The target is a peptidoglycan binding domain-containing protein from Sphingomonadales, possibly just one domain of the full protein.

Target sequence: MGPGIATGFLQRSLNALNRNGRDFTEIAVDRQIGGKTLAALQTFLQRRRPDGETILLKAVEALQGARYIKLAEQRPANEAFLYGWLAHRIS

Its binding site is mostly helical and mixes aliphatic and aromatic side chains with polar and charged ones. A 76-residue minibinder meets it with two helices.

Starting binder: MSLREVMIRDAREMIRILKEARRRLKGLGDLDTARQVKRLVRKFRRYWGSKLGFPIDDDDDDDDDDDDDEEEEEEQ

Here is the predicted structure of the unmutated complex.
């Protein structure tokens, strides 16, 4: 469960923000920070200079939110904590 | 594992991989992008630390940080 999920979210976020391959070649979601993932991150941040880091953060947070909703569906004891987190997150 | 514990683990993992990426970018000589990644780490740490009530701080690689003078390398 642990290793690779965060890397995958980063890679998925970069691909989703890539504007159909305009900024960089779509990268494999291989859960490792290899040369292609590093190059994609570098290119994205260089090309989206003032706001890119904030937008990337938001994309990763969205994937994390989807993951946490799924976990709450599987275990109702997590529902109250998720509600509080979303209430602060969305506003 | 509780949802809170999962969130803490996810945040720690993201910070770790971003710090590694920053280090690699510095090794390649792209200091501007490395600085952007450092800001990502800071924003990520502040956001999750605030929301979870737990400082997600792992400063094992923070020995040459002069973040507040990031425009220092203005080549003339």
């Amino acid at each position: 469960m642990g290793p690779g999920i965060a890397t995958g979210f980063l890679q998925r976020s970069l691909n989703a923000l890539n504007r159909n391959g305009r900024d960089f070649t779509e990268i494999a979601v291989d859960r490792q920070i290899g040369g292609k993932t590093l190059a994609a991150l570098q290119t994205f941040l260089q090309r989206r200079r003032p706001d890119g880091e904030t937008i990337l953060l938001k994309a990763v947070e969205a994937l994390q939110g989807a993951r946490y909703i799924k976990l709450a569906e599987q275990r109702p004891a997590n529902e109250a904590f998720l509600y509080g987190w979303l209430a602060h997150r969305i506003s | 594992m509780s949802l809170r514990e999962v969130m803490i683990r996810d945040a720690r993992e993201m910070i770790r991989i971003l710090k590694e990426a920053r280090r690699r970018l510095k090794g390649l000589g792209d200091l501007d992008t490395a600085r952007q990644v450092k800001r990502l780490v800071r924003k990520f740490r502040r956001y999750w630390g605030s929301k979870l009530g737990f400082p997600i701080d792992d400063d094992d690689d923070d020995d040459d940080d002069d973040d507040d003078d990031e425009e220092e390398e203005e080549e003339q």

All structures and binding effects here are computed, not measured in a laboratory. Each mutant is built on and compared with the reference, the best design so far. Mutated positions belong to the binder, and the residues they touch belong to the target.

## Mutant 1

The mutations are E to N at position 13, I to L at 15 and W to Y at 48. E13 packs on G2, I15 has no steady partner, and W48 lies against Q64, Y68 and W85.

Swap these in and the binder ends up stronger in the prediction, making this the reference. N13 hydrogen-bonds to the backbone of M1 and G2, while L15 stays off the target. Y48 gives up Y68 but hydrogen-bonds to Q64. Either polar gain could be responsible.

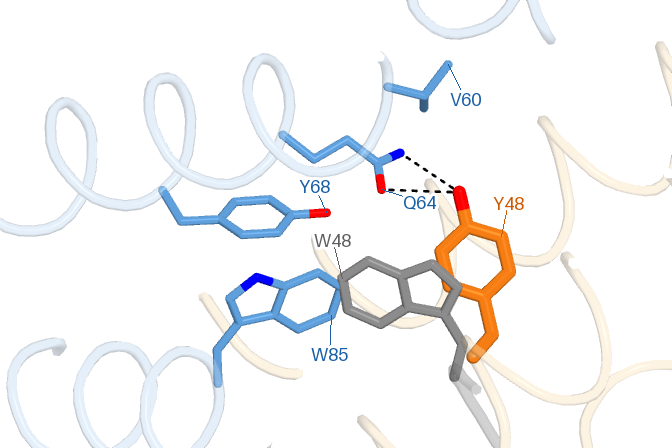
W to Y at position 48 near V60, Q64, Y68 and W85, with the old side chain gray, the new one orange and target residues blue. Throughout, dashed lines are the polar contacts of just the one model drawn; the discussion ignores those that don't recur across predictions.

## Mutant 2

Next is M to Q at position 7, in the first helix, where methionine packs on Y68, F81 and W85.

This variant is predicted to bind more avidly than the reference, and replaces it. Q7 still packs on Y68 and W85 and adds a hydrogen bond to the F81 backbone. Glutamine probably fits because it offers similar reach with a polar tip.

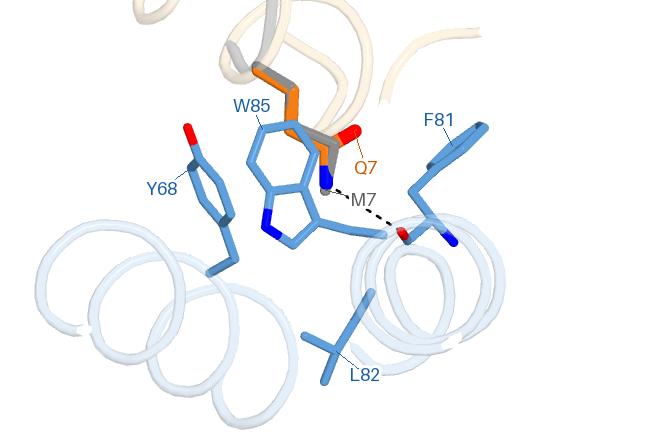
M to Q at position 7, with Y68, F81, L82 and W85.

## Mutant 3

The second helix takes F to W at position 44, K to Q at 51 and L to I at 52. F44 packs on L57 and V60, K51 packs on and hydrogen-bonds to W85 and H88, and L52 rests on W85.

Predicted binding goes down, so the reference stays. W44 keeps the same partners, but Q51 only grazes the target and I52 loses steady contact. The loosened hold around W85 is a plausible cause.

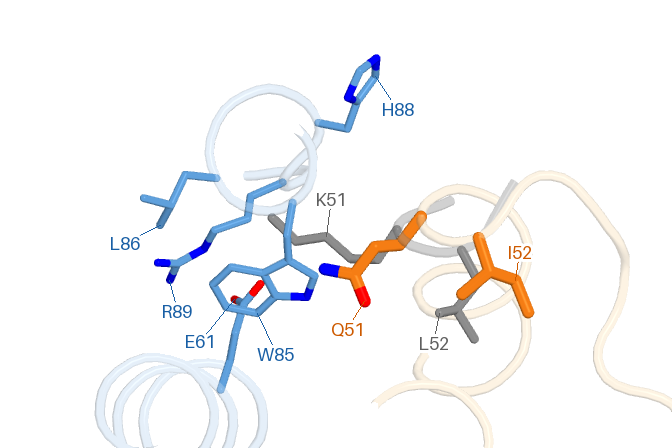
K to Q at position 51 and L to I at 52, with E61, W85, H88 and R89.

## Mutant 4

Here we make L to T at position 3, R to F at 4 and D to W at 30. L3 nestles among Y68, L71, N78, F81 and L82. R4 touches F81, and D30, in a loop, hydrogen-bonds to Q42.

With these swaps the binder ends up weaker in the model. F4 keeps F81, and W30 trades its hydrogen bond for packing. T3 reaches only N78 and F81, suggesting that threonine is too small and polar for this hydrophobic patch.

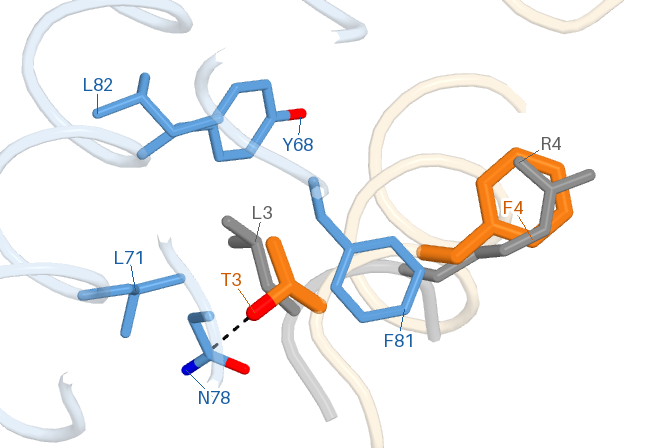
L to T at position 3 and R to F at 4, with Y68, L71, N78, F81 and L82.

## Mutant 5

The mutation is D to E at position 32, whose aspartate forms a salt bridge with R49.

The variant is expected to bind about as well as the reference, which is retained. E32 makes the same bridge, so either acid seems to serve.

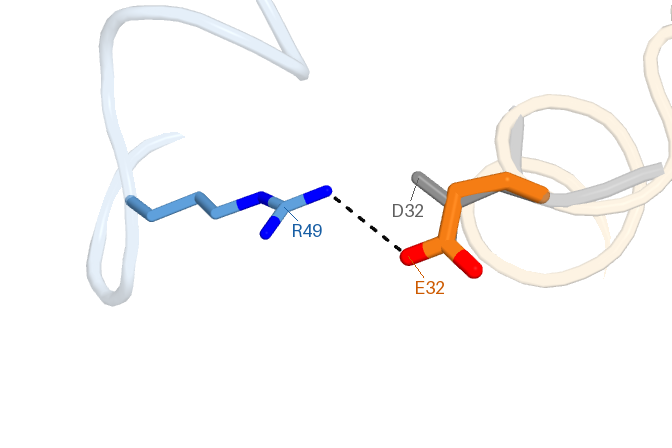
D to E at position 32, with R49.

## Mutant 6

This combines S to L at position 2, L to V at 3 and K to R at 43. S2 brushes N78 and F81, L3 fills its hydrophobic patch, and K43 lies against E53.

Computed binding falls. L2 hardly engages, while R43 gains a salt bridge to E53 and a hydrogen bond to T54. The shorter V3 loses L82, which may outweigh those gains.

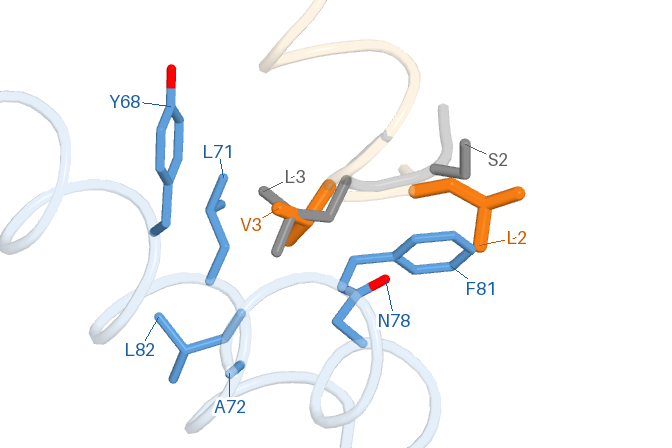
L to V at position 3 and S to L at 2, with Y68, L71, N78, F81 and L82.

## Mutant 7

Now consider Q to L at position 7. Glutamine contacts Y68, W85 and the F81 backbone.

Put in leucine and the predicted result is a weaker binder. L7 packs on all three aromatics, but its side chain cannot hydrogen-bond, and the binder's Y48 and L52 lose their packing on W85. Both methionine and leucine trail glutamine, which points to the value of its amide.

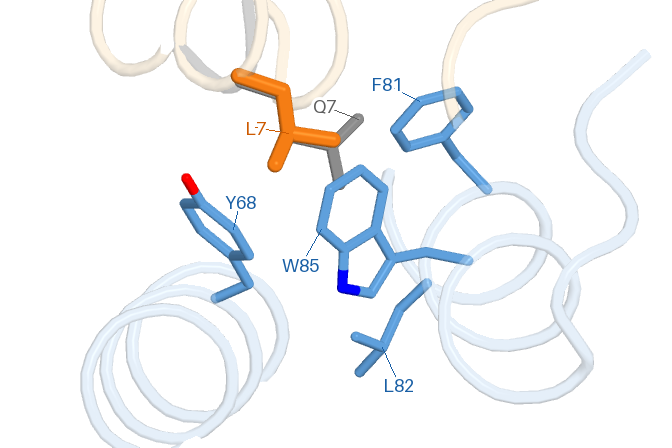
Q to L at position 7, with Y68, F81, L82 and W85.

## Mutant 8

The mutations are D to I at position 10, V to I at 37 and K to A at 51. D10 forms a salt bridge with R67 and a hydrogen bond with Y68. V37 touches L41, and K51 holds W85 and H88.

This variant is predicted to bind less avidly than the reference. I10 packs on I5, F9, Q64 and Y68, I37 adds L45, and A51 keeps only packing on W85. The added hydrophobic contact apparently cannot repay the lost polar bonds.

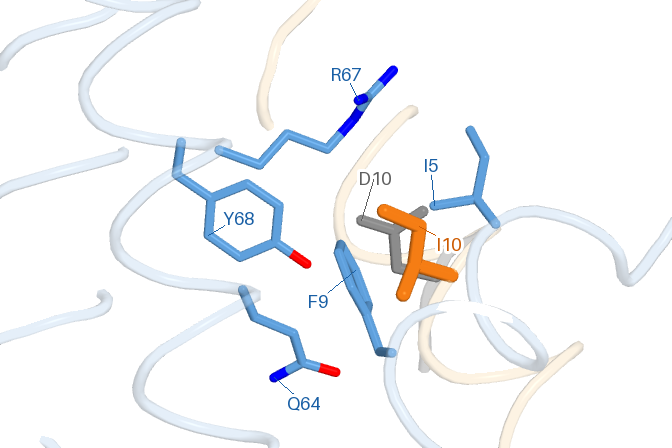
D to I at position 10, with I5, F9, Q64, R67 and Y68.

## Mutant 9

We try R to Q at position 9, V to A at 37 and Y to R at 47. R9 touches M1, V37 touches L41, and Y47 spans L57, E61 and W85.

Modelled binding goes down. R47 forms a salt bridge with E61 but loses W85, and Q9 and A37 both lose their partners. Thinner packing may be the cost.

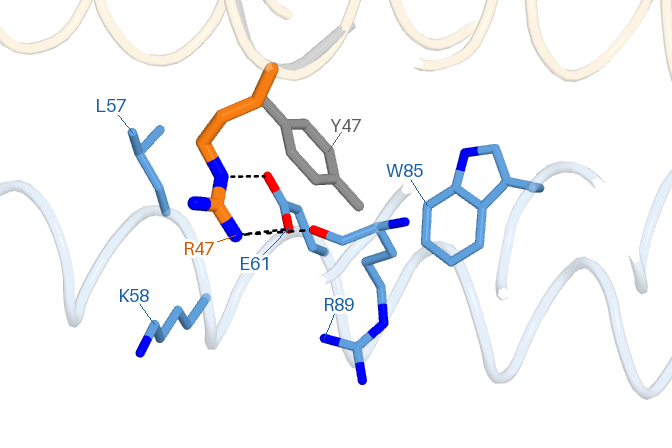
Y to R at position 47, with L57, E61, W85 and R89.

## Mutant 10

This mutant has T to H at position 33, S to D at 50 and K to L at 51. T33 packs on Q42, S50 skims H88 and R89, and K51 bonds to W85 and H88.

Make these swaps and the binder is expected to end up weaker. H33 keeps Q42, and D50 packs on H88. L51 still contacts both partners but loses the bond to the W85 backbone. Every replacement of K51 accompanies a decline, which implicates it, though none is tested alone.

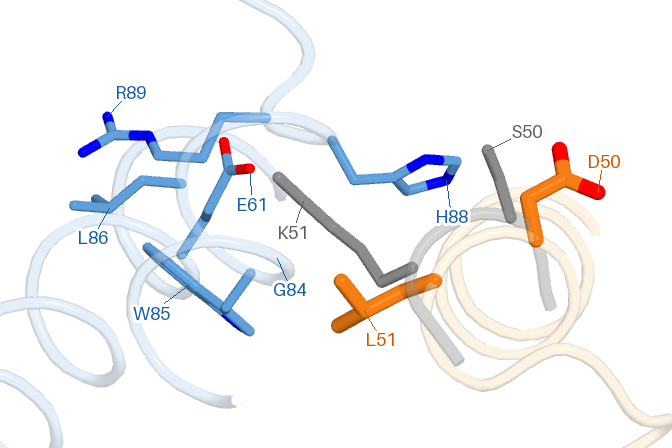
K to L at position 51 and S to D at 50, with W85, H88 and R89.

## Mutant 11

The mutation is V to I at position 6, where valine lightly touches R67, Y68 and L71.

The variant is predicted to bind about as well as the reference and is not kept. I6 packs on L71, but this contact seems to add little.

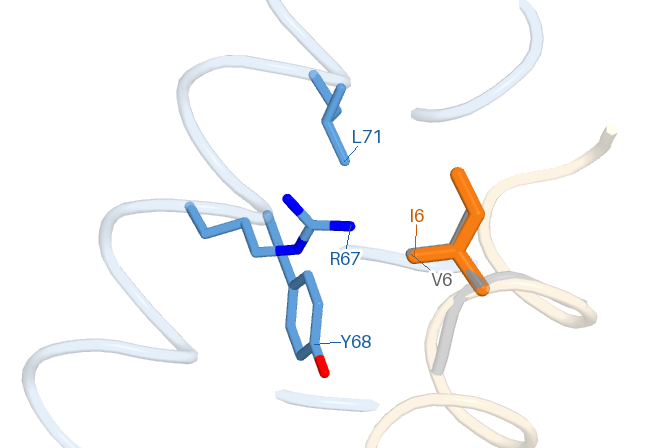
V to I at position 6, with R67, Y68 and L71.

## Mutant 12

Next come L to F at position 3, D to E at 30 and T to W at 33. L3 sits in its hydrophobic patch, while D30 and T33 both contact Q42.

Predicted binding drops. W33 adds Q46, E30 loses the hydrogen bond, and F3 loses L71 and L82. With larger and smaller residues both shedding contacts, leucine's shape may be what position 3 needs.

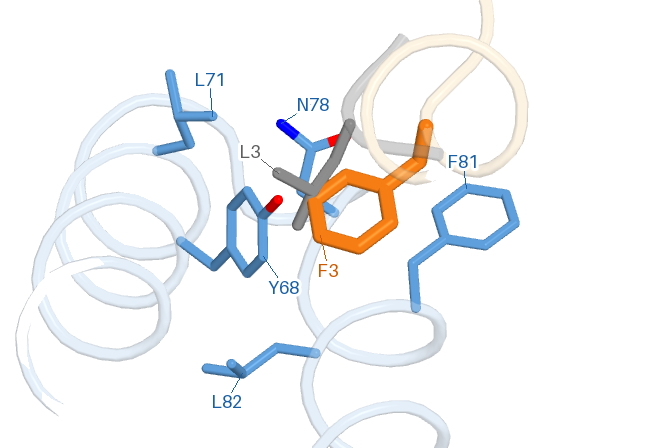
L to F at position 3, with Y68, L71, N78, F81 and L82.

## Mutant 13

The mutations are L to F at position 25, Y to H at 47 and S to R at 50. L25 just reaches L38, Y47 packs on L57, E61 and W85, and S50 skims H88 and R89.

Swap these in and the model gives a stronger binder, which becomes the reference. F25 packs on L38 and Q42, H47 hydrogen-bonds to E61, and R50 remains peripheral. The binder's K51 also gains a salt bridge to E61. Fuller packing and better pairing of that acid could both contribute.

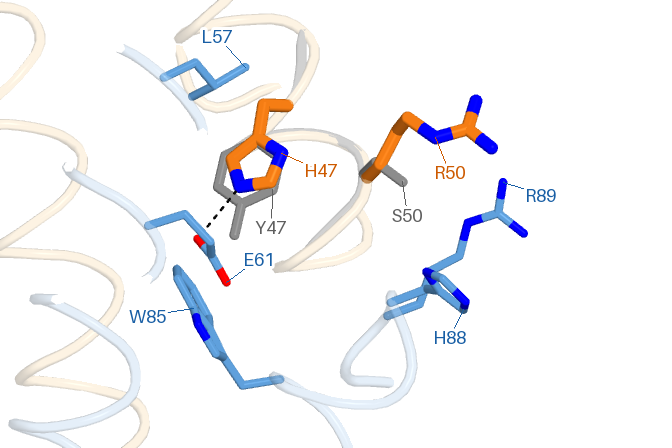
Y to H at position 47 and S to R at 50, with L57, E61, W85 and H88.

## Mutant 14

Here we make V to I at position 6, D to E at 32 and F to P at 54. V6 grazes R67, Y68 and L71, and in this reference neither D32 nor F54 has a steady partner.

The variant is expected to bind less avidly than the reference, although I6 packs on L71 and E32 pairs with R49. Each was neutral alone earlier, so suspicion falls on P54. It makes no steady contact, but proline might distort its loop. The binder's Q7 also loses its bond to F81.

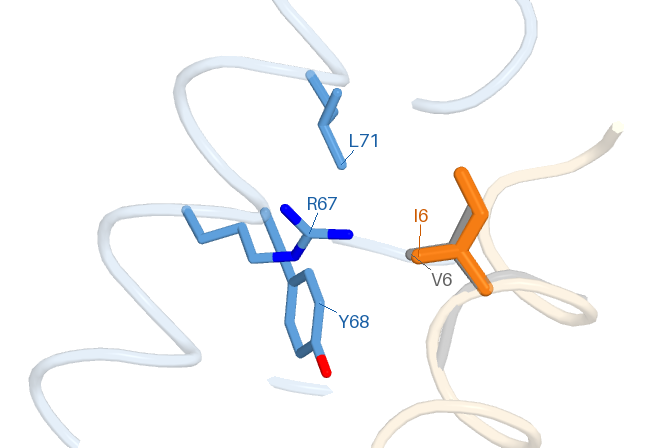
V to I at position 6, with R67, Y68 and L71.

## Mutant 15

The second helix takes Q to S at position 36, R to A at 39 and L to I at 40. Q36 hydrogen-bonds to R49 and the L45 backbone, R39 forms a salt bridge with E53, and L40 packs on E53.

Computed binding falls sharply. S36 bonds to E53 instead, and A39 barely reaches it. I40 adds L45 and L57, but the binder's F44 loses V60 and its H47 loses L57. Shortening two long polar side chains probably removes anchors for this helix.

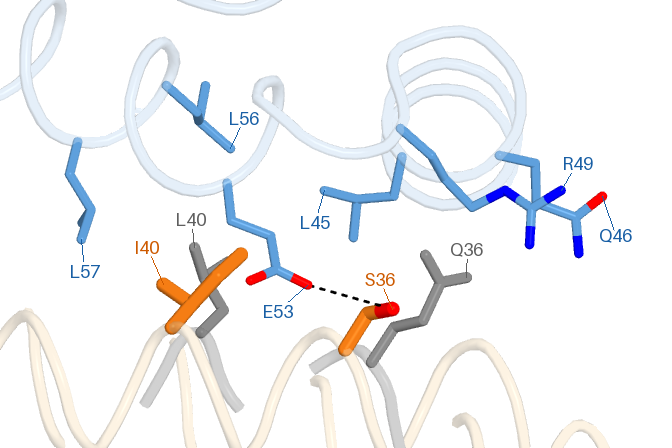
Q to S at position 36 and L to I at 40, with L45, R49, E53 and L57.

## Mutant 16

This combines V to I at position 6, R to K at 50 and D to A at 62. V6 and R50 touch the target only lightly, and D62 has no steady contact.

With these swaps the binder is predicted to bind much like the reference, which stays. I6 again packs on L71, K50 skims H88, and A62 remains unengaged, so these positions appear tolerant.

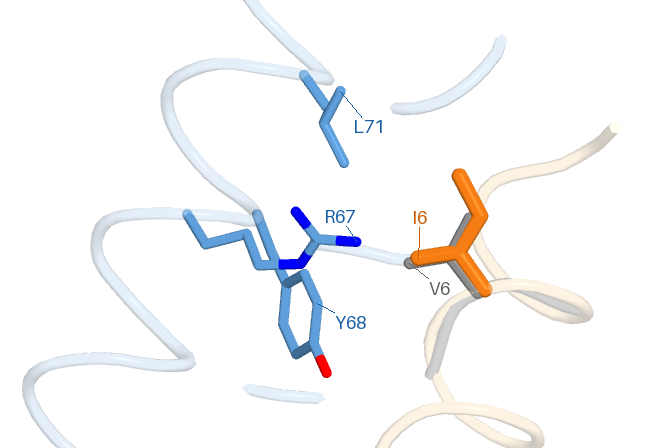
V to I at position 6, with R67, Y68 and L71.

## What the target wants

The best design is mutant 13, which also carries the mutations of mutants 1 and 2. It is predicted to bind far better than the start.

Final binder: MSLREVQIRDARNMLRILKEARRRFKGLGDLDTARQVKRLVRKFRRHYGRKLGFPIDDDDDDDDDDDDDEEEEEEQ

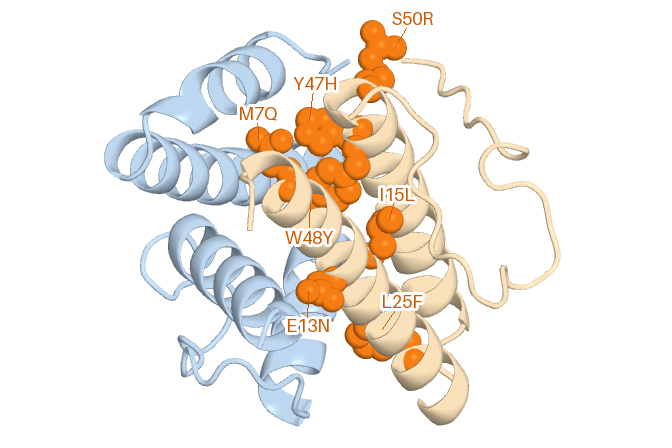
The final complex, with the target pale blue, the binder pale orange and side chains that differ from the start as orange spheres.

In the binder's first helix, the predictions favor leucine at position 3 for the target's L71 and L82, glutamine at 7 for the F81 backbone, and aspartate at 10 for R67 and Y68. Only the choice at 7 is tested in isolation. The binder's N13 and F25 extend the contact to the target's G2 and L38.

In the second helix, they favor long polar side chains, Q36 and R39, facing the target's R49 and E53. The binder's F44 covers L57 and V60, its H47 and K51 pair with E61, and its Y48 and L52 pack on W85, with Y48 also bonding to Q64.

Conservative changes at binder positions 6, 32 and 50 make little predicted difference. The predictions argue against resizing L3, shortening Q36 and R39 together, or trading the polar groups at 7, 10 and 51 for hydrophobic packing alone.